Side-chain preferences of a minibinder against the transcriptional regulator HosA

The binder covers a mostly helical surface of HosA, a transcriptional regulator from Pseudomonadota. Here an aspartate lies among alanine, valine and leucine side chains, and the helix runs into a loop that offers backbone groups for hydrogen bonding. The binder is a helical miniprotein of 82 residues. All structures, and all verdicts on whether binding improves, declines or holds, come from computation rather than experiment.

Target sequence: MMAIPTNTTDRDDFQLGAFFPYKVRVFGTAVSAAVSSVYRERYGLSVSEWRTMAILGRNQALSASEIVERSSMDKVNVSRAVQSLRKKELLRRDIDGEDRRKSVLRLTAEGLRIFYDVIPLVRDVEAALTANLSEEEQTLLMTLMEKVQHNAEALVGELGANTQDNEPN

Starting binder sequence: SSAEDAEALAQELQSLFLEIFKQIMAGDGGASNEQIERGLRRFARLAEEFARRFPDDRASQRRFRKQFRNLRRIFERRKRAQ

Backbone model:
């Protein structure tokens, strides 16, 4: 039997601009662009480079794996950021004193100078982004974002576990 | 209405805040220190007007005073870096 064409109100009413997940994407893109503009324009730093520097700040020595664990960046992006920062002489590689096969990474003196120079700038942008919100509104926004993020993570975990169970190695 | 008038003035203050902030952050290619100072004085005048016309909206009055202090702080830091 040939499929009968279906036409539902949900299909006719769908508008991408009103779709909540799309609005979240647009919101996140706008916020990221505002914050990154200050370090991109002053220092030519990408988002991944800045995040790598921020994780390493305060004179920490971390492996690339530890940087991945402490960030939302994947291994490829961290590797590229590390290589670029090393070329810019903002990051150096050293050997871990406890495991000599383990590469550790630390900011150079110039990397630290830039890190501390950028911090007040990104904090200024953060304040400007929320300048029209009361303290109560800011707290509520963060709480609502956390609630939705929790649901999203739970849904992915549930779907991912189900897929793995159905497709064994 | 009075609520619509308060919202319109608050919107003007928000637009001016963002304009001044962008001028400060743009550095050498942006507005002169005199242009930024003129913007700050205009912001202060509008914030005072808001307080006079809408005295019961204390939360908004406090928010605009904080915005002004933040713009002043950022501007002074820019001037020291020049």
């Amino acid at each position: 039997m040939m499929a009968i064409p279906t036409n539902t109100t949900d299909r006719d009413d769908f508008q991408l601009g009103a779709f909540f997940p799309y609005k979240v994407r647009v919101f996140g893109t706008a916020v990221s662009a505002a914050v990154s503009s200050v370090y991109r324009e002053r220092y030519g730093l990408s988002v991944s480079e800045w995040r790598t520097m921020a994780i390493l700040g305060r004179n920490q020595a971390l492996s690339a794996s530890e940087i991945v664990e402490r960030s939302s960046m994947d291994k490829v992006n961290v590797s590229r950021a590390v290589q670029s920062l090393r070329k810019k002489e903002l990051l150096r590689r050293d050997i871990d004193g406890e495991d000599r096969r383990k590469s550790v990474l630390r900011l150079t003196a110039e990397g630290l100078r830039i890190f501390y120079d950028v911090i007040p700038l990104v904090r200024d942008v953060e304040a400007a982004l929320t300048a029209n919100l009361s303290e109560e509104e800011q707290t509520l926004l963060m709480t609502l974002m956390e609630k939705v993020q929790h649901n999203a993570e739970a849904l992915v975990g549930e779907l991912g576990a189900n897929t793995q169970d159905n497709e064994p190695n | 209405s009075s609520a619509e008038d308060a919202e319109a003035l608050a919107q003007e203050l928000q637009s001016l805040f963002l304009e001044i902030f962008k001028q400060i952050m743009a550095g050498d290619g942006g507005a002169s220190n005199e242009q930024i100072e003129r913007g700050l004085r205009r912001f202060a005048r509008l914030a005072e007007e808001f307080a006079r016309r809408f005295p019961d909206d204390r939360a908004s009055q406090r928010r605009f005073r904080k915005q002004f202090r933040n713009l002043r702080r950022i501007f002074e830091r820019r001037k020291r870096a020049q």

In the starting design, binder helix 1 lays Q14, F17, F21 and M25 along the target between N132 and L121. Binder helix 3 contributes R63 and Q67 at the target's loop, and I74, R73 and R77 around target D124. This design serves as the first lead, and every replacement below is made in the binder.

1. The first variant is F64V+Q67M, in helix 3. F64 has no lasting target contact, whereas Q67 rests on target A131 and hydrogen-bonds to its backbone. The pair is predicted to neither help nor hurt binding appreciably, and is not kept. M67 still rests on A131 and V64 stays off the target, which suggests that the hydrogen bond is dispensable if packing remains.

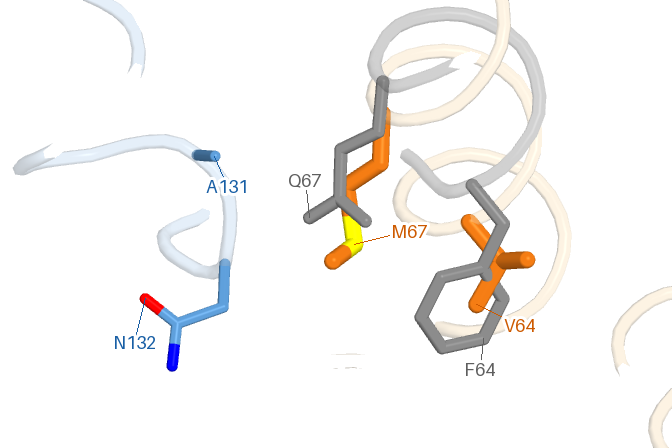
Q67M and F64V are shown with target A131 and N132, with old side chains in gray, new ones in orange and target residues in blue. Dashes in these pictures mark polar contacts in a single prediction; a bond that most other predictions lack is treated as absent in the text.

2. L18E+R63E+K66A alters L18, which has no steady target contact, R63, which lies against target N132, and K66, which grazes target E135. These replacements presumably make the binder inferior to the current lead, and are dropped. No reliable bound arrangement emerges, so contacts cannot explain the decline.

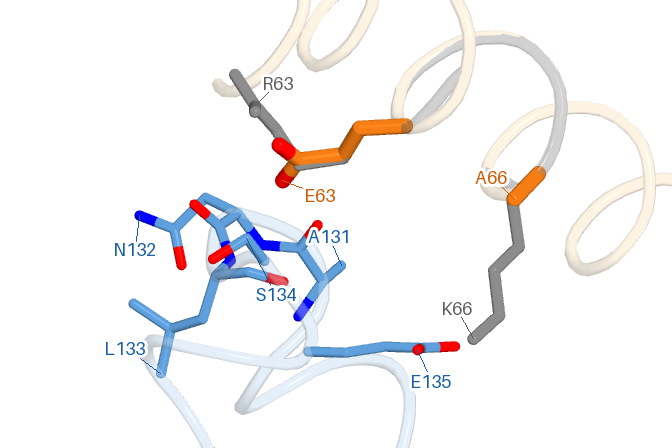
R63E and K66A are superimposed on the earlier design's pose, near target residues A131 to E135.

3. Q14F+G27P changes a helix 1 glutamine that touches target N132 and a loop glycine without a stable partner. This binder is predicted to engage the target far more tightly, and becomes the current lead. F14 covers target A131 as well as N132, and P27 meets target R42. The ring probably buries more surface and proline may stiffen the loop, but their contributions cannot be separated.

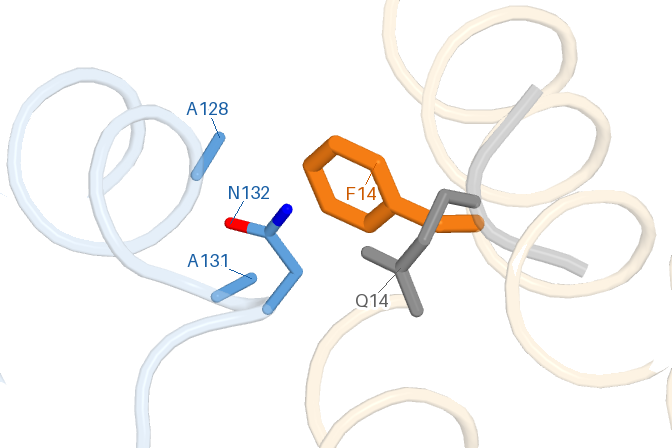
Q14F is shown beside target A128, A131 and N132.

4. R63N+N70L+I74S lies in helix 3, where R63 contacts target N132, N70 has no persistent partner and I74 leans on target D124. For predicted binding the combination is beneficial, and it is carried forward. N63 hydrogen-bonds to the N132 backbone, L70 covers target D124, A127 and A128, and S74 hydrogen-bonds to D124. Binder K66 also gains a bond to the backbone of target L133. Leucine plausibly suits the alanines and a hydroxyl the carboxylate, though no single replacement can be credited.

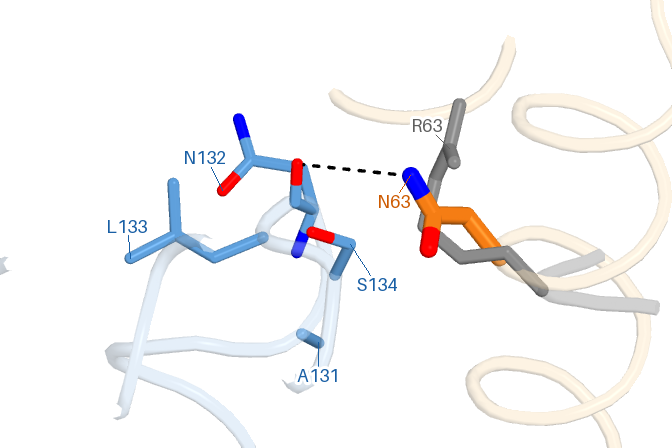
R63N is shown with target A131, N132, L133 and S134.

5. F21I+R73E replaces the ring lying across target D124, V125 and A128, together with an arginine salt-bridged to D124. In this model, the pair appears to leave the binder much worse at binding, and the current lead stands. Neither new residue holds a target contact, and binder P27 loses target E41, although binder M25 gains V125. Isoleucine probably lacks the ring's reach, while glutamate may repel the aspartate.

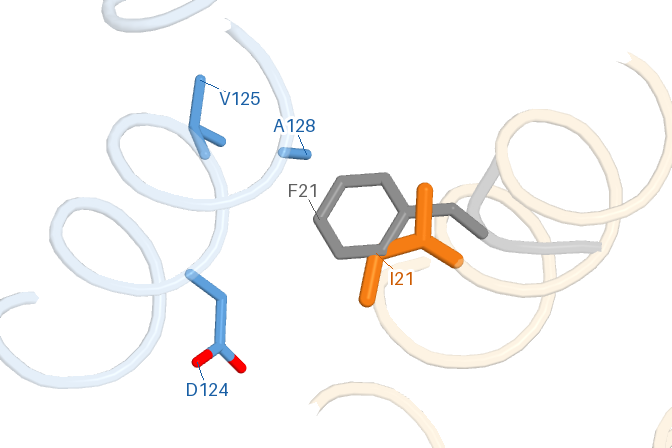
F21I is shown opposite target D124, V125 and A128.

6. K66I+L70F+R77Y alters helix 3, where K66 contacts target A131 and L133, L70 covers target D124, A127 and A128, and R77 touches target P120 and pairs with D124. When evaluated, the set greatly hurts predicted binding and is discarded. The variant cannot be placed with confidence, so crowding by F70 and loss of the salt bridge are only conjectures.

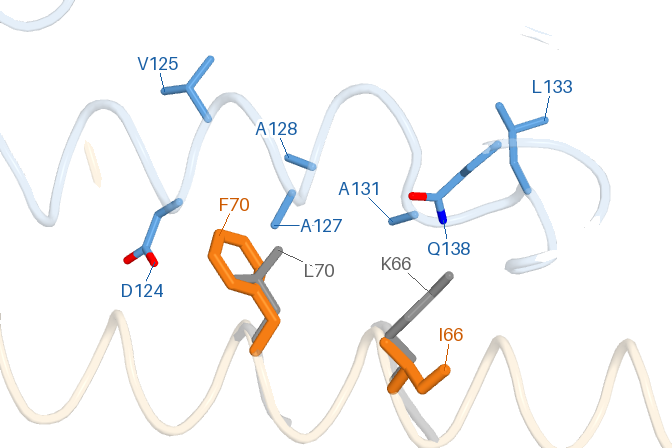
L70F and K66I are overlaid on the earlier design's pose, with target D124, A127, A128, A131 and L133.

7. In F14H+M25Y+S74Y, the outgoing F14 covers target A131 and N132, M25 touches target L121 and bonds through its backbone to target R42, and S74 bonds to target D124. The variant is expected to be far inferior to the current lead and is set aside. Both tyrosines hydrogen-bond to D124, Y74 to its backbone, but H14 keeps only N132, and binder N63 and K66 lose their bonds to the target's loop. Bulk around D124 may disturb the fit further along the interface.

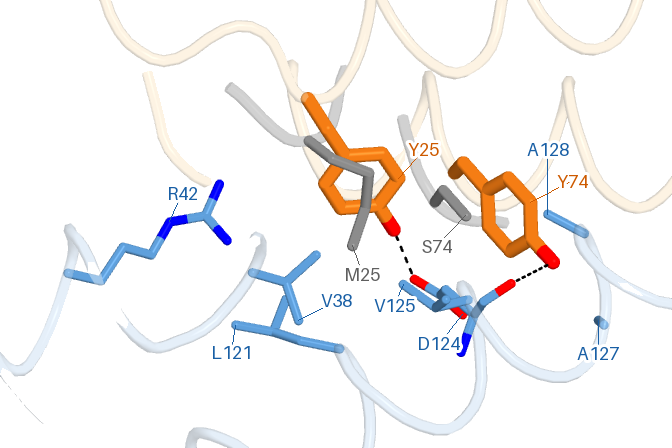
M25Y and S74Y are shown among target residues including R42, L121 and D124.

8. F21W+I24Q exchanges the phenylalanine on target D124, V125 and A128 and an isoleucine that only brushes target R42. This binder is modelled to engage the target much less tightly than the current lead, which is retained. W21 keeps the same partners, but Q24 has none, binder M25 loses target R42 and L121, and binder P27 loses target E41. The larger indole may prop this end of helix 1 away from the surface.

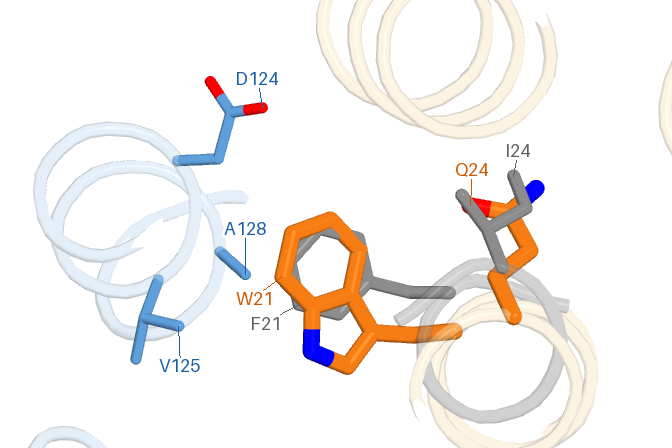
F21W and I24Q are shown with target D124, V125 and A128.

9. F14Y+F17I+F21K changes the phenylalanine row of helix 1, which spans target D124 to N132, with F17 on target A128 and A131. As far as predicted binding goes, the set is strongly detrimental, and it is not adopted. No dependable pose is available to explain this, although dismantling a nonpolar face and adding a charge to it is a plausible cause.

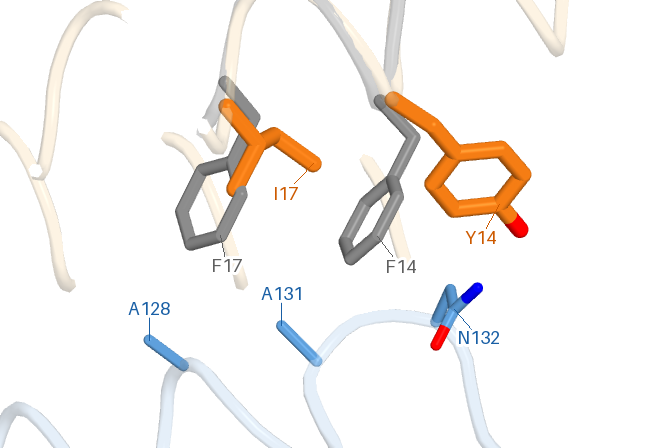
F14Y and F17I are laid onto the earlier design's pose, beside target A128, A131 and N132.

10. F14N+Q67K replaces F14, on target A131 and N132, and Q67, which touches A131 and bonds to its backbone. The model indicates a weaker binder, so the current lead stays. K67 retains the A131 packing and bonds to N132, whereas N14 has no steady contact. The new bond apparently does not compensate for the missing ring.

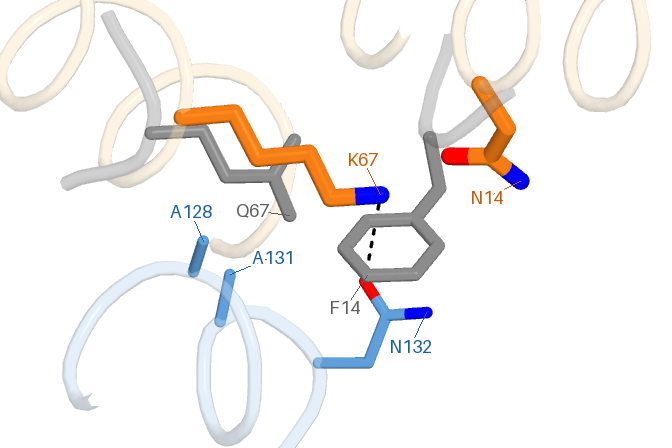
Q67K and F14N are shown near target A128, A131 and N132.

11. F14L+S74N exchanges the same ring over target A131 and N132, along with the serine bonded to target D124. The pair is computed to hurt binding severely and is rejected. L14 reaches only N132, and although N74 still bonds to D124, binder K66 loses its bond to target L133 and binder R77 leaves target P120. Leucine may cover the loop less well, and asparagine may shift helix 3.

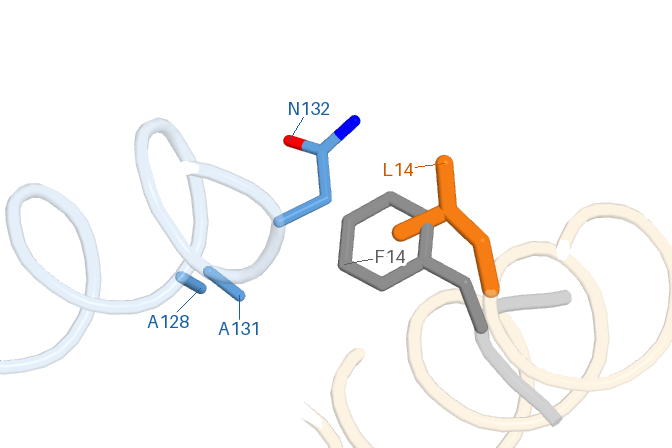
F14L is shown with target A128, A131 and N132.

12. P27Y+K66I replaces the proline against target E41 and R42 and the lysine that contacts target A131 and L133. In predicted binding the variant is about on par with the current lead, which remains in place. Y27 rests on R42, I66 has no lasting contact, and binder M25 and N63 lose their hydrogen bonds to the target. Those bonds seem expendable here, and K66I alone is unlikely to explain variant 6.

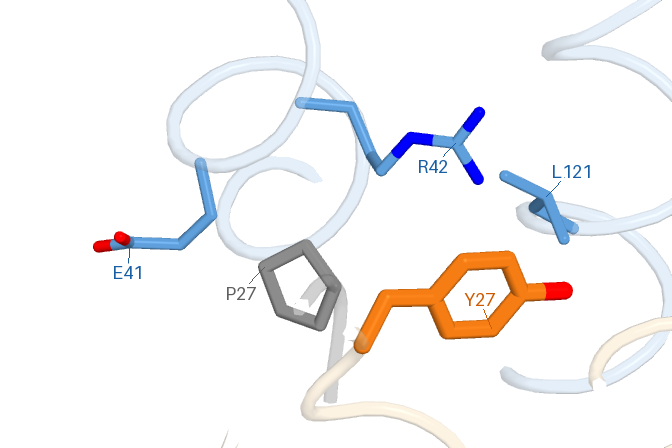
P27Y is shown with target E41, R42 and L121.

13. R73Y+S74R changes partners of target D124, which forms a salt bridge with R73 and a hydrogen bond with S74. The resulting binder is predicted to hold the target far less tightly and is not kept. R74 takes over the salt bridge, while Y73 scarcely reaches D124. The placement of the charge, and not just its presence, appears to matter.

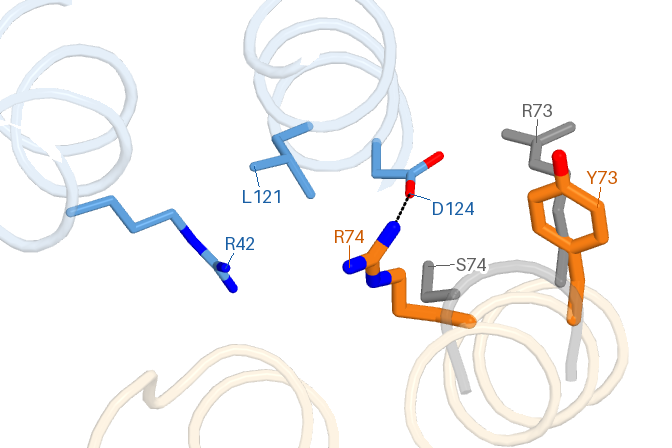
S74R and R73Y are shown with target R42, L121 and D124.

14. L9F+R62A alters residues in helices 1 and 3, neither in steady contact with the target. For computed binding the pair is beneficial, and this variant becomes the current lead. F9 and A62 also stay off the target, so contacts do not explain the gain. An effect on the binder's own fold is possible.

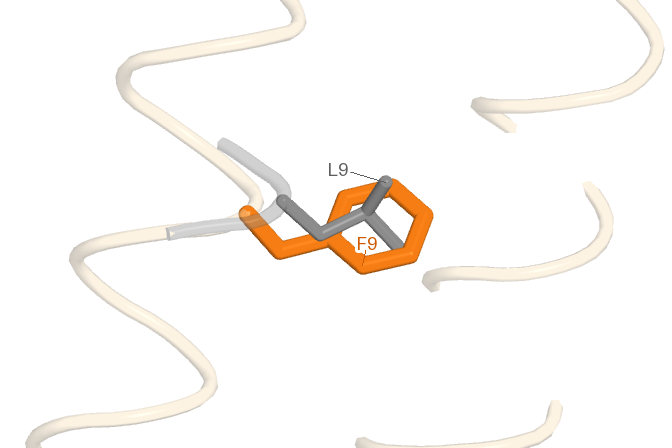
L9F is shown with no target residue close enough to be drawn.

15. P27D+S74K+R77N replaces P27, on target E41 and R42, S74, bonded to target D124, and R77, which contacts target P120 and D124. In this model the binder appears far worse at binding, and the changes are dropped. D27 forms a salt bridge with R42 and K74 with D124, while N77 loses contact. Exposed ion pairs pay a desolvation cost and may not make up for the lost packing.

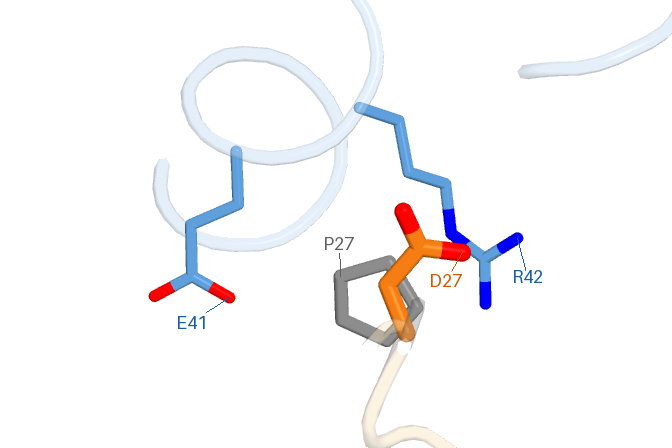
P27D is shown beside target E41 and R42.

16. P27R+R77K again replaces the proline on target E41 and R42 and the arginine on target P120 and D124. Evaluation predicts that the pair greatly hurts binding, and it is not retained. R27 touches R42 and bonds to its backbone, and K77 keeps the salt bridge but not P120. Like charges near R42, the shorter reach of lysine, or both may be responsible.

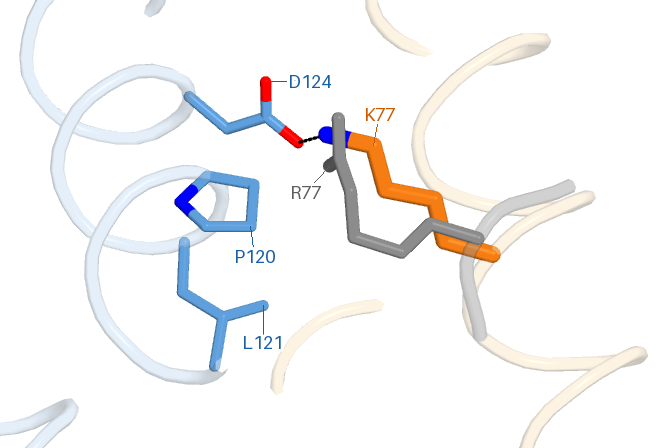
R77K is shown with target P120, L121 and D124.

The best design overall is variant 14, which carries L9F+Q14F+G27P+R62A+R63N+N70L+I74S. It is predicted to bind far better than the starting design, and its interface is modelled with confidence.

Final binder sequence: SSAEDAEAFAQELFSLFLEIFKQIMAPDGGASNEQIERGLRRFARLAEEFARRFPDDRASQANFRKQFRLLRRSFERRKRAQ

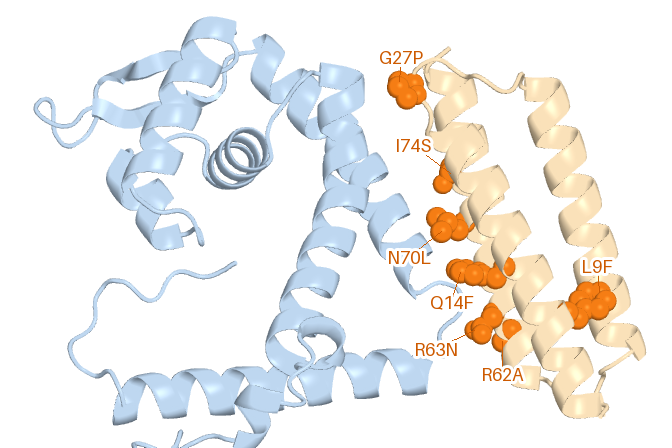
The final complex is shown with the target in pale blue, the binder in pale orange and the side chains that differ from the start as orange spheres.

The predictions favor a nonpolar binder face over target L121, V125, A127, A128 and A131, built from phenylalanines at 14, 17 and 21, methionine at 25 and leucine at 70. Around target D124 they favor arginines at binder positions 73 and 77, with a small hydrogen-bonding serine at 74. Binder position 27 accommodates proline or tyrosine against target R42. Binder N63, K66 and Q67 bond to the backbone of the target's loop, although these bonds appear more negotiable.

Because the replacements come in groups, the warnings are inferences. The predictions argue against exchanging binder F14 or F21, even for other aromatic residues, and against enlarging S74, replacing R73 or R77, or placing a charge at 27. They also disfavor giving up established packing for a new hydrogen bond or salt bridge.